# Mutating a nanobody against a bacterial Lrp/AsnC family regulator

Target, a bacterial Lrp/AsnC family transcriptional regulator: MYDNLDLQILELLQENARMPNAEIARRVGLAPSAVFQRIRKLEQNGVLRGYHADVCPVALGQGLLAFVLIRTSEGARARETAEMLASIPEVLEVHRVVGDDCFFLKVRVRDTDALGELLDDKIQPLPPVASTRTTIVLSTAKDARPSVTSTLLRLAREEDEPAADQAS

Starting nanobody, numbered sequentially like the target: EVQLVESGGGLVQAGGSLRLSCAASGFTDDRYSMYWYRQAPGKEREWVAAILIDGTIYYADSVKGRFTISRDNSKNTVYLQMNSLKPEDTAVYYCNVRYIRGFGNFEEYWGQGTQVTVSS

In silico complex, binder last:
Amino acid sequence: MYDNLDLQILELLQENARMPNAEIARRVGLAPSAVFQRIRKLEQNGVLRGYHADVCPVALGQGLLAFVLIRTSEGARARETAEMLASIPEVLEVHRVVGDDCFFLKVRVRDTDALGELLDDKIQPLPPVASTRTTIVLSTAKDARPSVTSTLLRLAREEDEPAADQAS
Amino acid sequence: EVQLVESGGGLVQAGGSLRLSCAASGFTDDRYSMYWYRQAPGKEREWVAAILIDGTIYYADSVKGRFTISRDNSKNTVYLQMNSLKPEDTAVYYCNVRYIRGFGNFEEYWGQGTQVTVSS
């Protein structure tokens, strides 16, 4: 369970995960020890899942982004298929989706030759894979994390909402 | 002409072991993945183990920890070591090859199969 102060702490950590507890405390109006305790509780409850560096994909030789839609063969078991797909390093996301196709993958490679190798050598040979359809991304206009800020704004509006029959 | 020849099947008691072999011939290079499938009486054929062109290995959940697939490229042969065999492993085991043609295409080849029977 979390409150508005917890959400403010999370918003600051989303902006700068290296922000010192003392600076967080100053901004939210708490003692540094209270900030530490709240962060630890958020970690233990699974609300704050971790801290990660945001690394430029081009610098890693991973500048080509593509999405691969997987149609599985008749009788393929979803859990086994997801495990096989998730084991491939170039595959960054594996989503089971509704409809005729069963999985939707986010992949990153260096270039189109490497994409061909990924598809031919690692994805298409998997036993449950019947066919693939690939879309190469030309540009990405937005790539955001879940918004703590929009949750704070919604909760603030709900708190300030006046009662309908409180006219004087 | 591409040919796949399985061997090593037979009758074995539960808890025992067998080693299947599949010798592949007629391929011009080694750009293919190799698979073991099995088909029990009255059931659909199911995959058992795979060894992909890059050496990555996969197992069906029902055989993990008991079966081991391996490949000897010098002999163009794939093996399936089957340990701790159970009566439910009784089936015809098929060797399968997917030869990569590129651009999402492949050619598929099947052996004639070898019978494995596990008695209780």

All structures and outcomes here are computer predictions, not measurements of binding.

1. The first design carries p.Ile100Pro and p.Phe103Arg in the nanobody's CDR3. Ile100 rests against target Asp120, which Phe103 hydrogen-bonds through its backbone. Predicted affinity is higher, and this becomes the parent sequence. Pro100 keeps its contact, while Arg103 only grazes target Leu119 and Asp120. Proline may stiffen the loop and arginine may suit the acidic surroundings, but neither is tested alone.

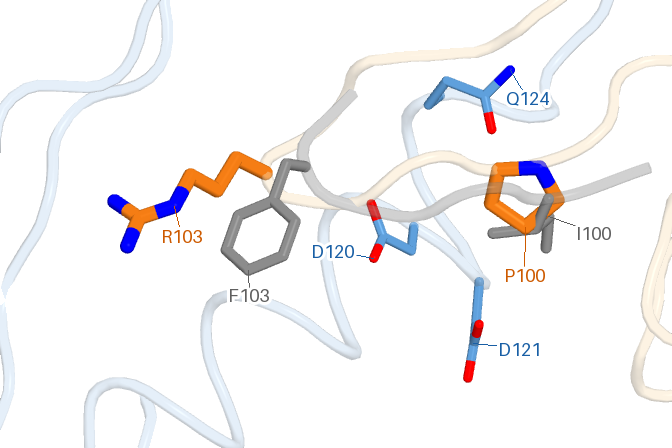
Mutations p.Ile100Pro and p.Phe103Arg near target Asp120, Asp121 and Gln124, with old side chains gray, new ones orange and target residues blue. Here and below, any dashes link polar atoms that lie close in one sampled model; the text goes by what most predictions agree on, which may be fewer bonds.

2. Next come p.Tyr58Phe in CDR2 and p.Arg98Gln, p.Pro100Asn and p.Gly104Ser in CDR3. Tyr58 lies against target Met84 and Leu126, Arg98 hydrogen-bonds the backbone of target loop residues Gln124, Leu126, Pro127 and Val129, and Pro100 and Gly104 meet target Asp120. The design is a far poorer predicted binder, with no reliable placement. Shorter, neutral glutamine probably cannot reproduce arginine's bonds, though any of the mutations could contribute.

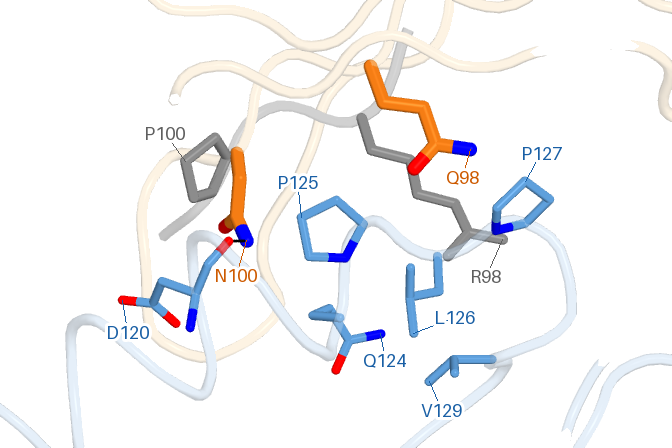
Mutations p.Arg98Gln and p.Pro100Asn beside target Asp120 and the Gln124–Val129 loop.

3. This design combines p.Tyr35Asn in CDR1 with p.Leu52Tyr in CDR2. Both original residues touch target Pro125; Tyr35 also bonds to its backbone and covers target Pro127. The pair is predicted to destabilize the complex greatly, leaving the pose uncertain. Asparagine lacks a ring to lay against the prolines, and Tyr52 may crowd them.

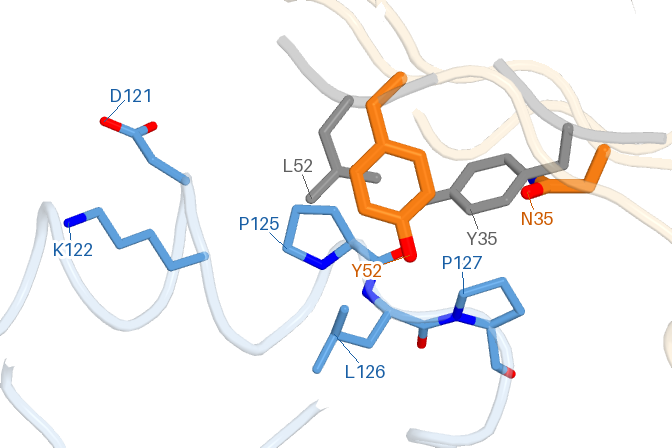
Mutations p.Tyr35Asn and p.Leu52Tyr around target Pro125 and Pro127.

4. Here p.Asp30Asn alters a CDR1 residue with no lasting target contact, and p.Arg103Trp replaces the loosely engaged arginine. The result is a better predicted binder and the new parent sequence. Trp103 settles against target Thr112, Leu115 and Leu119 on a helix and Ile136 on a strand, and its backbone bonds to target Asp120. Asn30 stays uninvolved, so covering this largely hydrophobic patch is the likelier explanation.

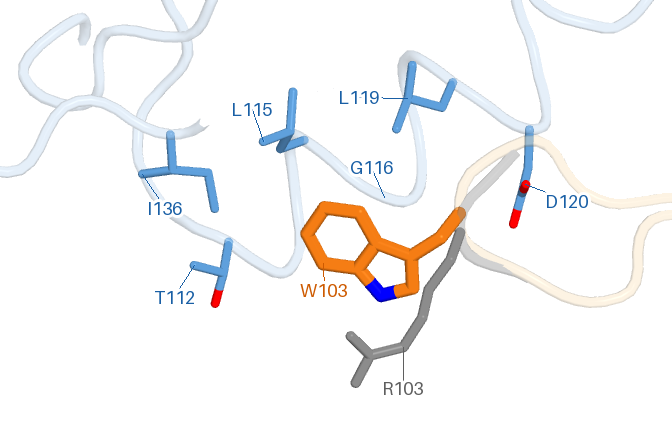
Mutation p.Arg103Trp with target Thr112, Leu115, Leu119, Asp120 and Ile136.

5. The mutations are p.Arg31Trp and p.Ser33Thr in CDR1, with p.Arg98Lys and p.Gly102Ser in CDR3. Arg31 forms a salt bridge with target Asp121, Arg98 holds the target loop, and Ser33 and Gly102 skim target Pro125 and Asp120, respectively. Predicted affinity is much lower. Thr33 gains contact with Pro125, but the salt bridge disappears and Lys98 misses the bond to target Pro127. Those polar losses plausibly outweigh the gain.

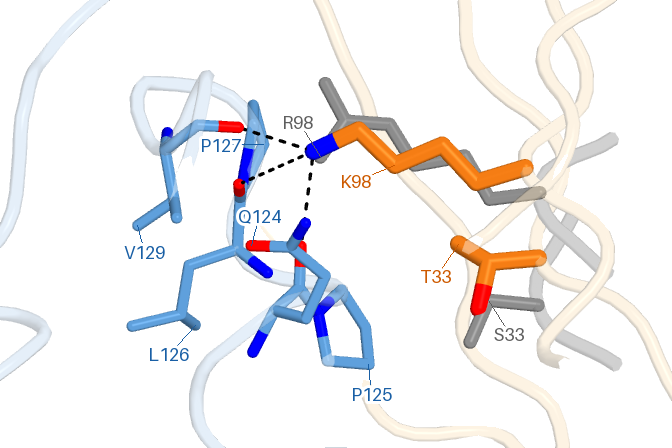
Mutations p.Arg98Lys and p.Ser33Thr along target Gln124–Pro127 and Val129.

6. In CDR1, p.Ser33Trp and p.Tyr35Trp replace a serine at the edge of target Pro125 and the tyrosine bonded to it. They are predicted to destabilize the complex sharply. Trp33 reaches target Asp121 and Pro125, and Trp35 spans target Pro125 to Pro127, yet the hydrogen bond is gone and nanobody Ile53 loses Asp121. Extra bulk apparently cannot replace a well-placed hydroxyl.

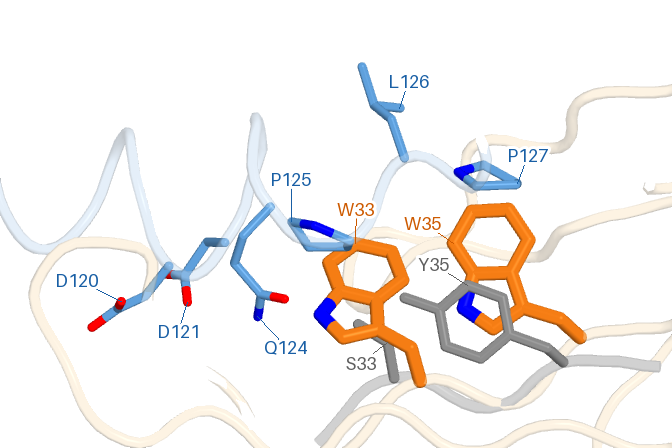
Mutations p.Ser33Trp and p.Tyr35Trp near target Asp121 and Pro125–Pro127.

7. With p.Ile53His in CDR2 and p.Phe106His in CDR3, histidines replace hydrophobic residues lying against target Asp121 and Gln124, respectively. Predicted affinity is essentially unchanged, so the parent sequence stays. Each histidine hydrogen-bonds its target neighbor, but such bonds may only repay the cost of shedding water.

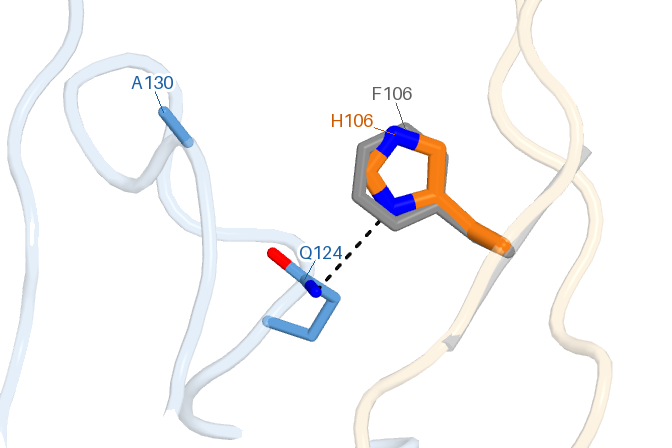
Mutation p.Phe106His beside target Gln124 and Ala130.

8. This design joins p.Asp54Gly and p.Tyr59Trp in CDR2 to p.Arg98Glu and p.Trp103Arg. Asp54 and Tyr59 brush target Lys122 and Glu80, respectively, while Arg98 holds the target loop and Trp103 covers the hydrophobic patch. It is a much poorer predicted binder and finds no dependable pose. An earlier parent tolerated Arg103, so suspicion falls more on Glu98, which cannot donate side-chain hydrogen bonds to backbone carbonyls.

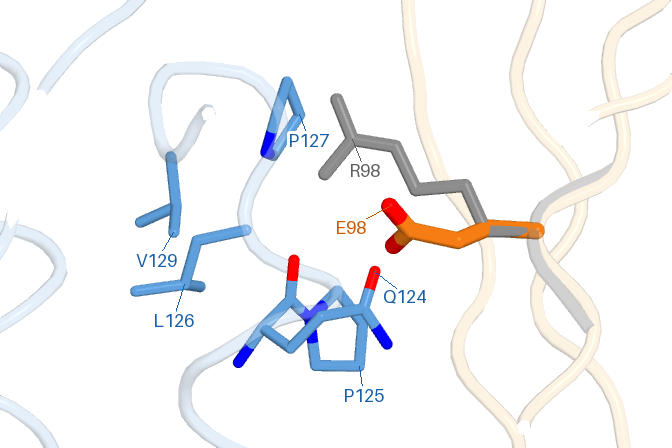
Mutation p.Arg98Glu, laid onto the earlier design's pose, by target Gln124–Pro127 and Val129.

9. Mutations p.Ser33Glu, p.Leu52Phe, p.Asp54Leu and p.Gly102Leu span all the CDRs. Leu52 sits against target Pro125, while Ser33, Asp54 and Gly102 lightly touch target Pro125, Lys122 and Asp120, respectively. Predicted affinity falls steeply, and the nanobody cannot be placed with confidence. Crowding is possible, as is repulsion between Glu33 and target Asp121.

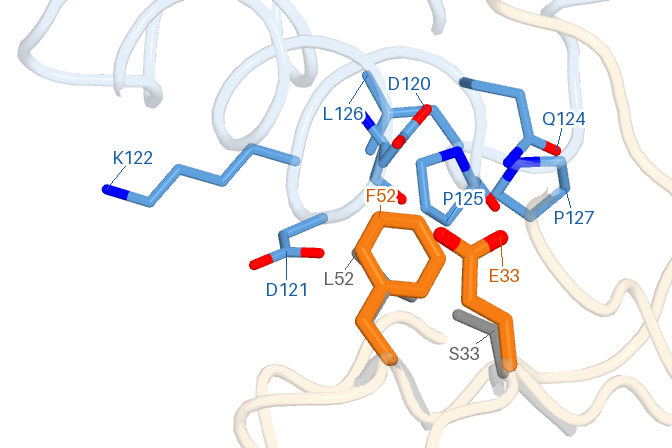
Mutations p.Leu52Phe and p.Ser33Glu, laid onto the earlier design's pose, near target Asp120, Asp121 and Pro125.

10. In CDR3, p.Trp103Tyr and p.Gly104Met alter the residue covering the hydrophobic patch and its neighbor, both bonded through their backbones to target Asp120. They are predicted to destabilize the complex severely, and no clear pose emerges. Since position 103 has accepted both phenylalanine and arginine, losing glycine's compactness and flexibility may matter more.

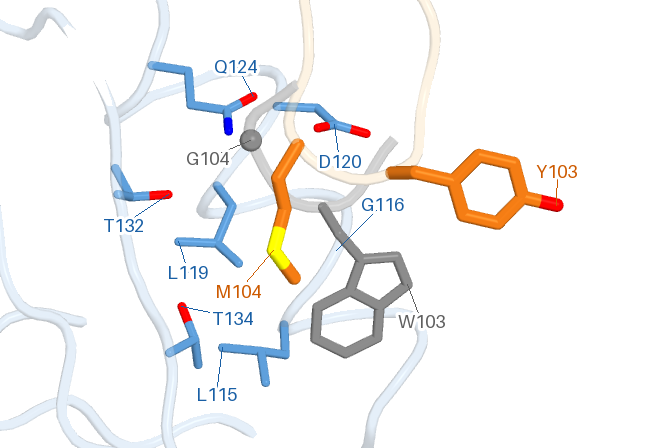
Mutations p.Trp103Tyr and p.Gly104Met near target Leu115, Leu119, Asp120 and Gln124.

11. The next design has p.Tyr32Leu in CDR1, plus p.Ile53Leu, p.Arg98Lys and p.Pro100Ile. Tyr32 has no regular partner, Ile53 and Pro100 touch target Asp121 and Asp120, respectively, and Arg98 binds the loop backbone. Predicted affinity is far lower. Ile100 keeps its contact, but Leu53 disengages, Trp103 loses target Ile136, and Lys98 bonds only to target Gln124 and Val129. Positive charge alone seems an inadequate substitute for arginine's branched tip.

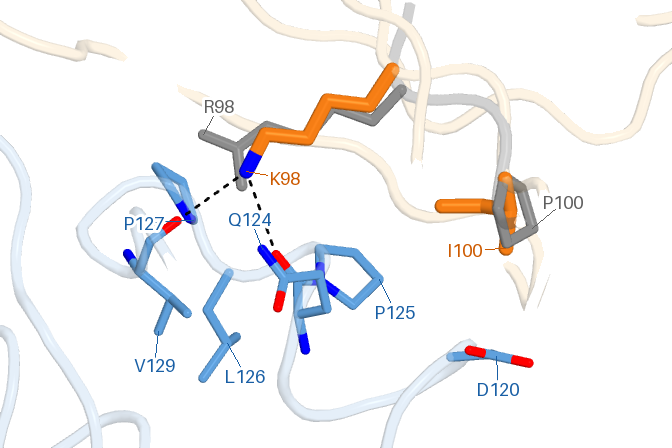
Mutations p.Arg98Lys and p.Pro100Ile with target Asp120 and the Gln124–Val129 loop.

12. Here p.Leu52Thr and p.Thr56Lys in CDR2 accompany p.Phe106Lys and p.Glu107Gln in CDR3. Leu52 meets target Pro125 and Phe106 meets target Gln124; the others have no persistent contacts. The set is predicted to stabilize the complex and becomes the parent sequence. Thr52 and Lys106 keep those contacts, Lys106 adds a bond to the backbone of target Ala130, and Lys56 grazes target Ser87. Nanobody Tyr58 takes over from Ala50 against target Pro127. The new bond and added positive charge near an acidic surface may both help.

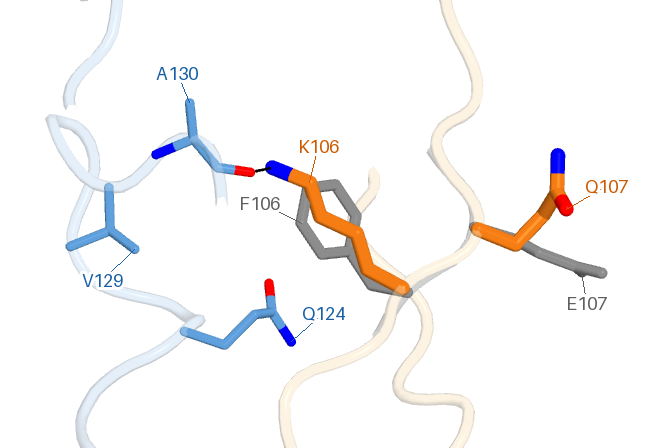
Mutations p.Phe106Lys and p.Glu107Gln near target Gln124, Val129 and Ala130.

13. This design carries p.Ser33Leu, p.Tyr58Lys, p.Trp103Leu and, also in CDR3, p.Asn105His. Tyr58 covers target Met84, Leu126 and Pro127, and Trp103 the hydrophobic patch. Ser33 just reaches target Pro125, as Asn105 does target Asp120 and Gln124. It is a far poorer predicted binder whose orientation is unresolved. Removing both aromatic rings probably sacrifices too much nonpolar contact.

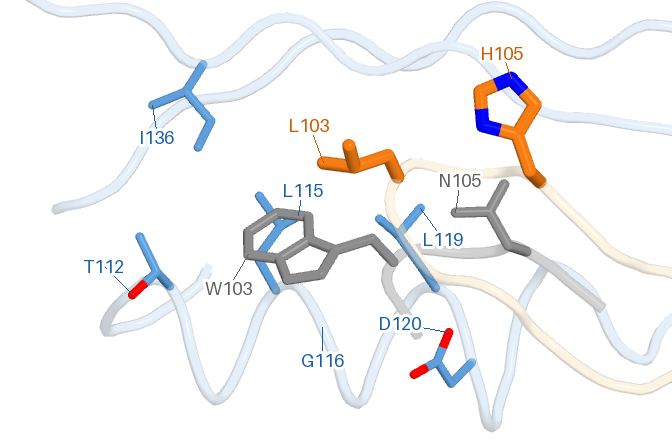
Mutations p.Trp103Leu and p.Asn105His near target Thr112, Leu115, Leu119, Asp120 and Ile136.

14. Mutations p.Tyr35Val and p.Lys106Asp replace the residues bonded to the backbones of target Pro125 and Ala130, respectively. Predicted affinity drops sharply. Val35 touches only target Pro127, Asp106 touches only target Gln124, and both bonds vanish. Earlier parents lacked the Ala130 bond too, which points toward the lost tyrosine or the new negative charge.

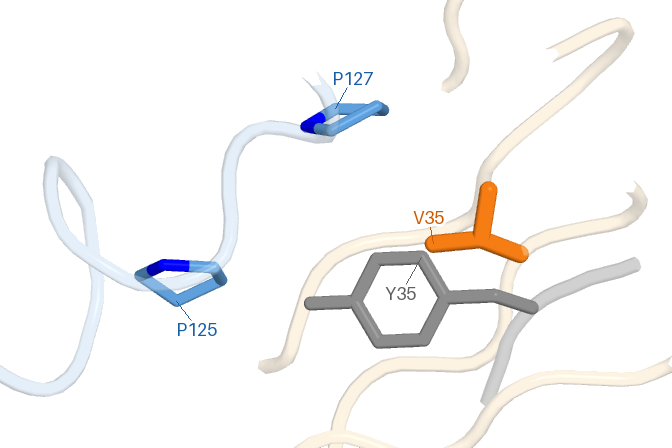
Mutation p.Tyr35Val beside target Pro125 and Pro127.

15. Together, p.Tyr35Leu, p.Thr52Glu, p.Tyr58Leu and p.Arg98Ser alter residues that surround the target's Gln124–Val129 loop, with Tyr58 also reaching target Met84. They are predicted to destabilize the complex substantially. Glu52 still meets target Pro125, but both leucines retain only target Pro127, and Ser98 bonds only to target Gln124. The shorter side chains likely leave the loop poorly held.

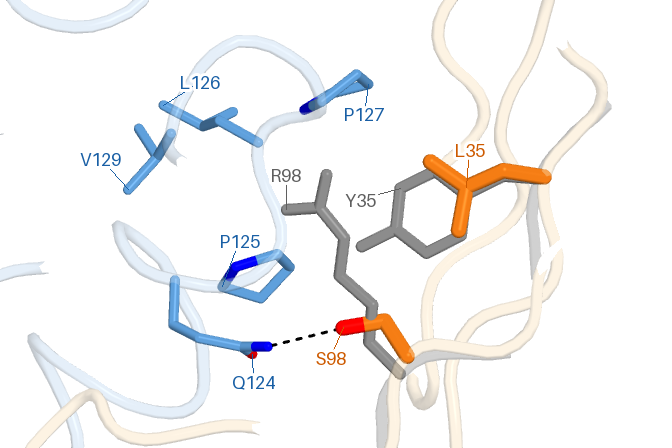
Mutations p.Arg98Ser and p.Tyr35Leu along target Gln124–Pro127 and Val129.

16. This design combines p.Ile53Thr, p.Asp54Arg, p.Tyr58Glu and p.Gly102Asp. Ile53 leans on target Asp121, Asp54 skims target Asp121 and Lys122, Tyr58 covers target Met84, Leu126 and Pro127, and Gly102 borders target Asp120. It is a much poorer predicted binder, without a trustworthy pose. Glu58 would bring charge to a nonpolar surface, and Asp102 could repel Asp120.

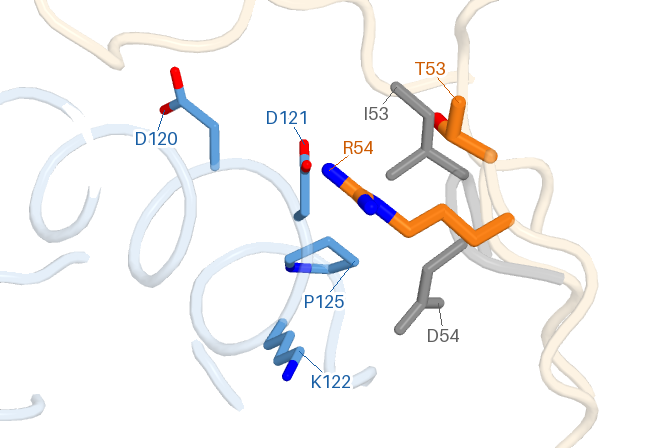
Mutations p.Asp54Arg and p.Ile53Thr, laid onto the earlier design's pose, near target Asp120–Lys122 and Pro125.

The best sequence is design 12, a far better predicted binder than the start, with a confidently modelled interface. It carries p.Asp30Asn, p.Leu52Thr, p.Thr56Lys, p.Ile100Pro, p.Phe103Trp, p.Phe106Lys and p.Glu107Gln.

Final nanobody: EVQLVESGGGLVQAGGSLRLSCAASGFTDNRYSMYWYRQAPGKEREWVAAITIDGKIYYADSVKGRFTISRDNSKNTVYLQMNSLKPEDTAVYYCNVRYPRGWGNKQEYWGQGTQVTVSS

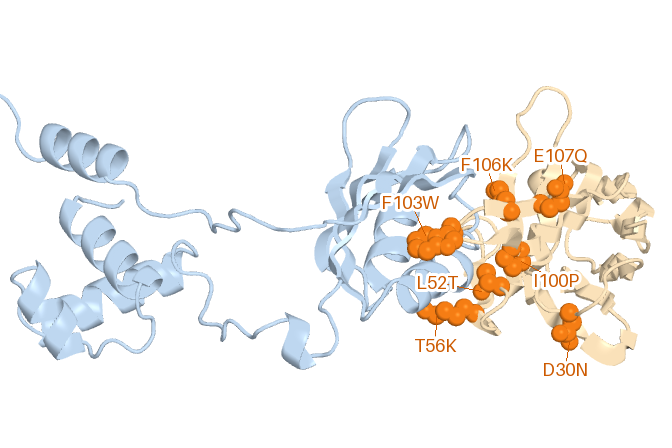
The final complex, with the target pale blue, the nanobody pale orange and side chains that differ from the start as orange spheres.

The predictions favor a binder that surrounds the target's Gln124–Val129 loop. Nanobody Arg98 supplies hydrogen bonds to its backbone, Tyr35 offers a ring and a hydroxyl at its prolines, and Tyr58 and framework Trp47 cover target Met84 and Pro127. They also favor tryptophan at 103 for the patch around target Leu115, Leu119 and Ile136, with Pro100 and Gly104 beside target Asp120. A modest side chain suits position 52, and lysine at 106 can reach target Ala130.

They disfavor replacing Arg98, even with lysine, or Tyr35, even with tryptophan. Designs that remove Tyr58, enlarge Ser33, Gly102 or Gly104, or add acidic residues at the interface also fare badly. Because every design changes several residues at once, these preferences are inferred from combinations.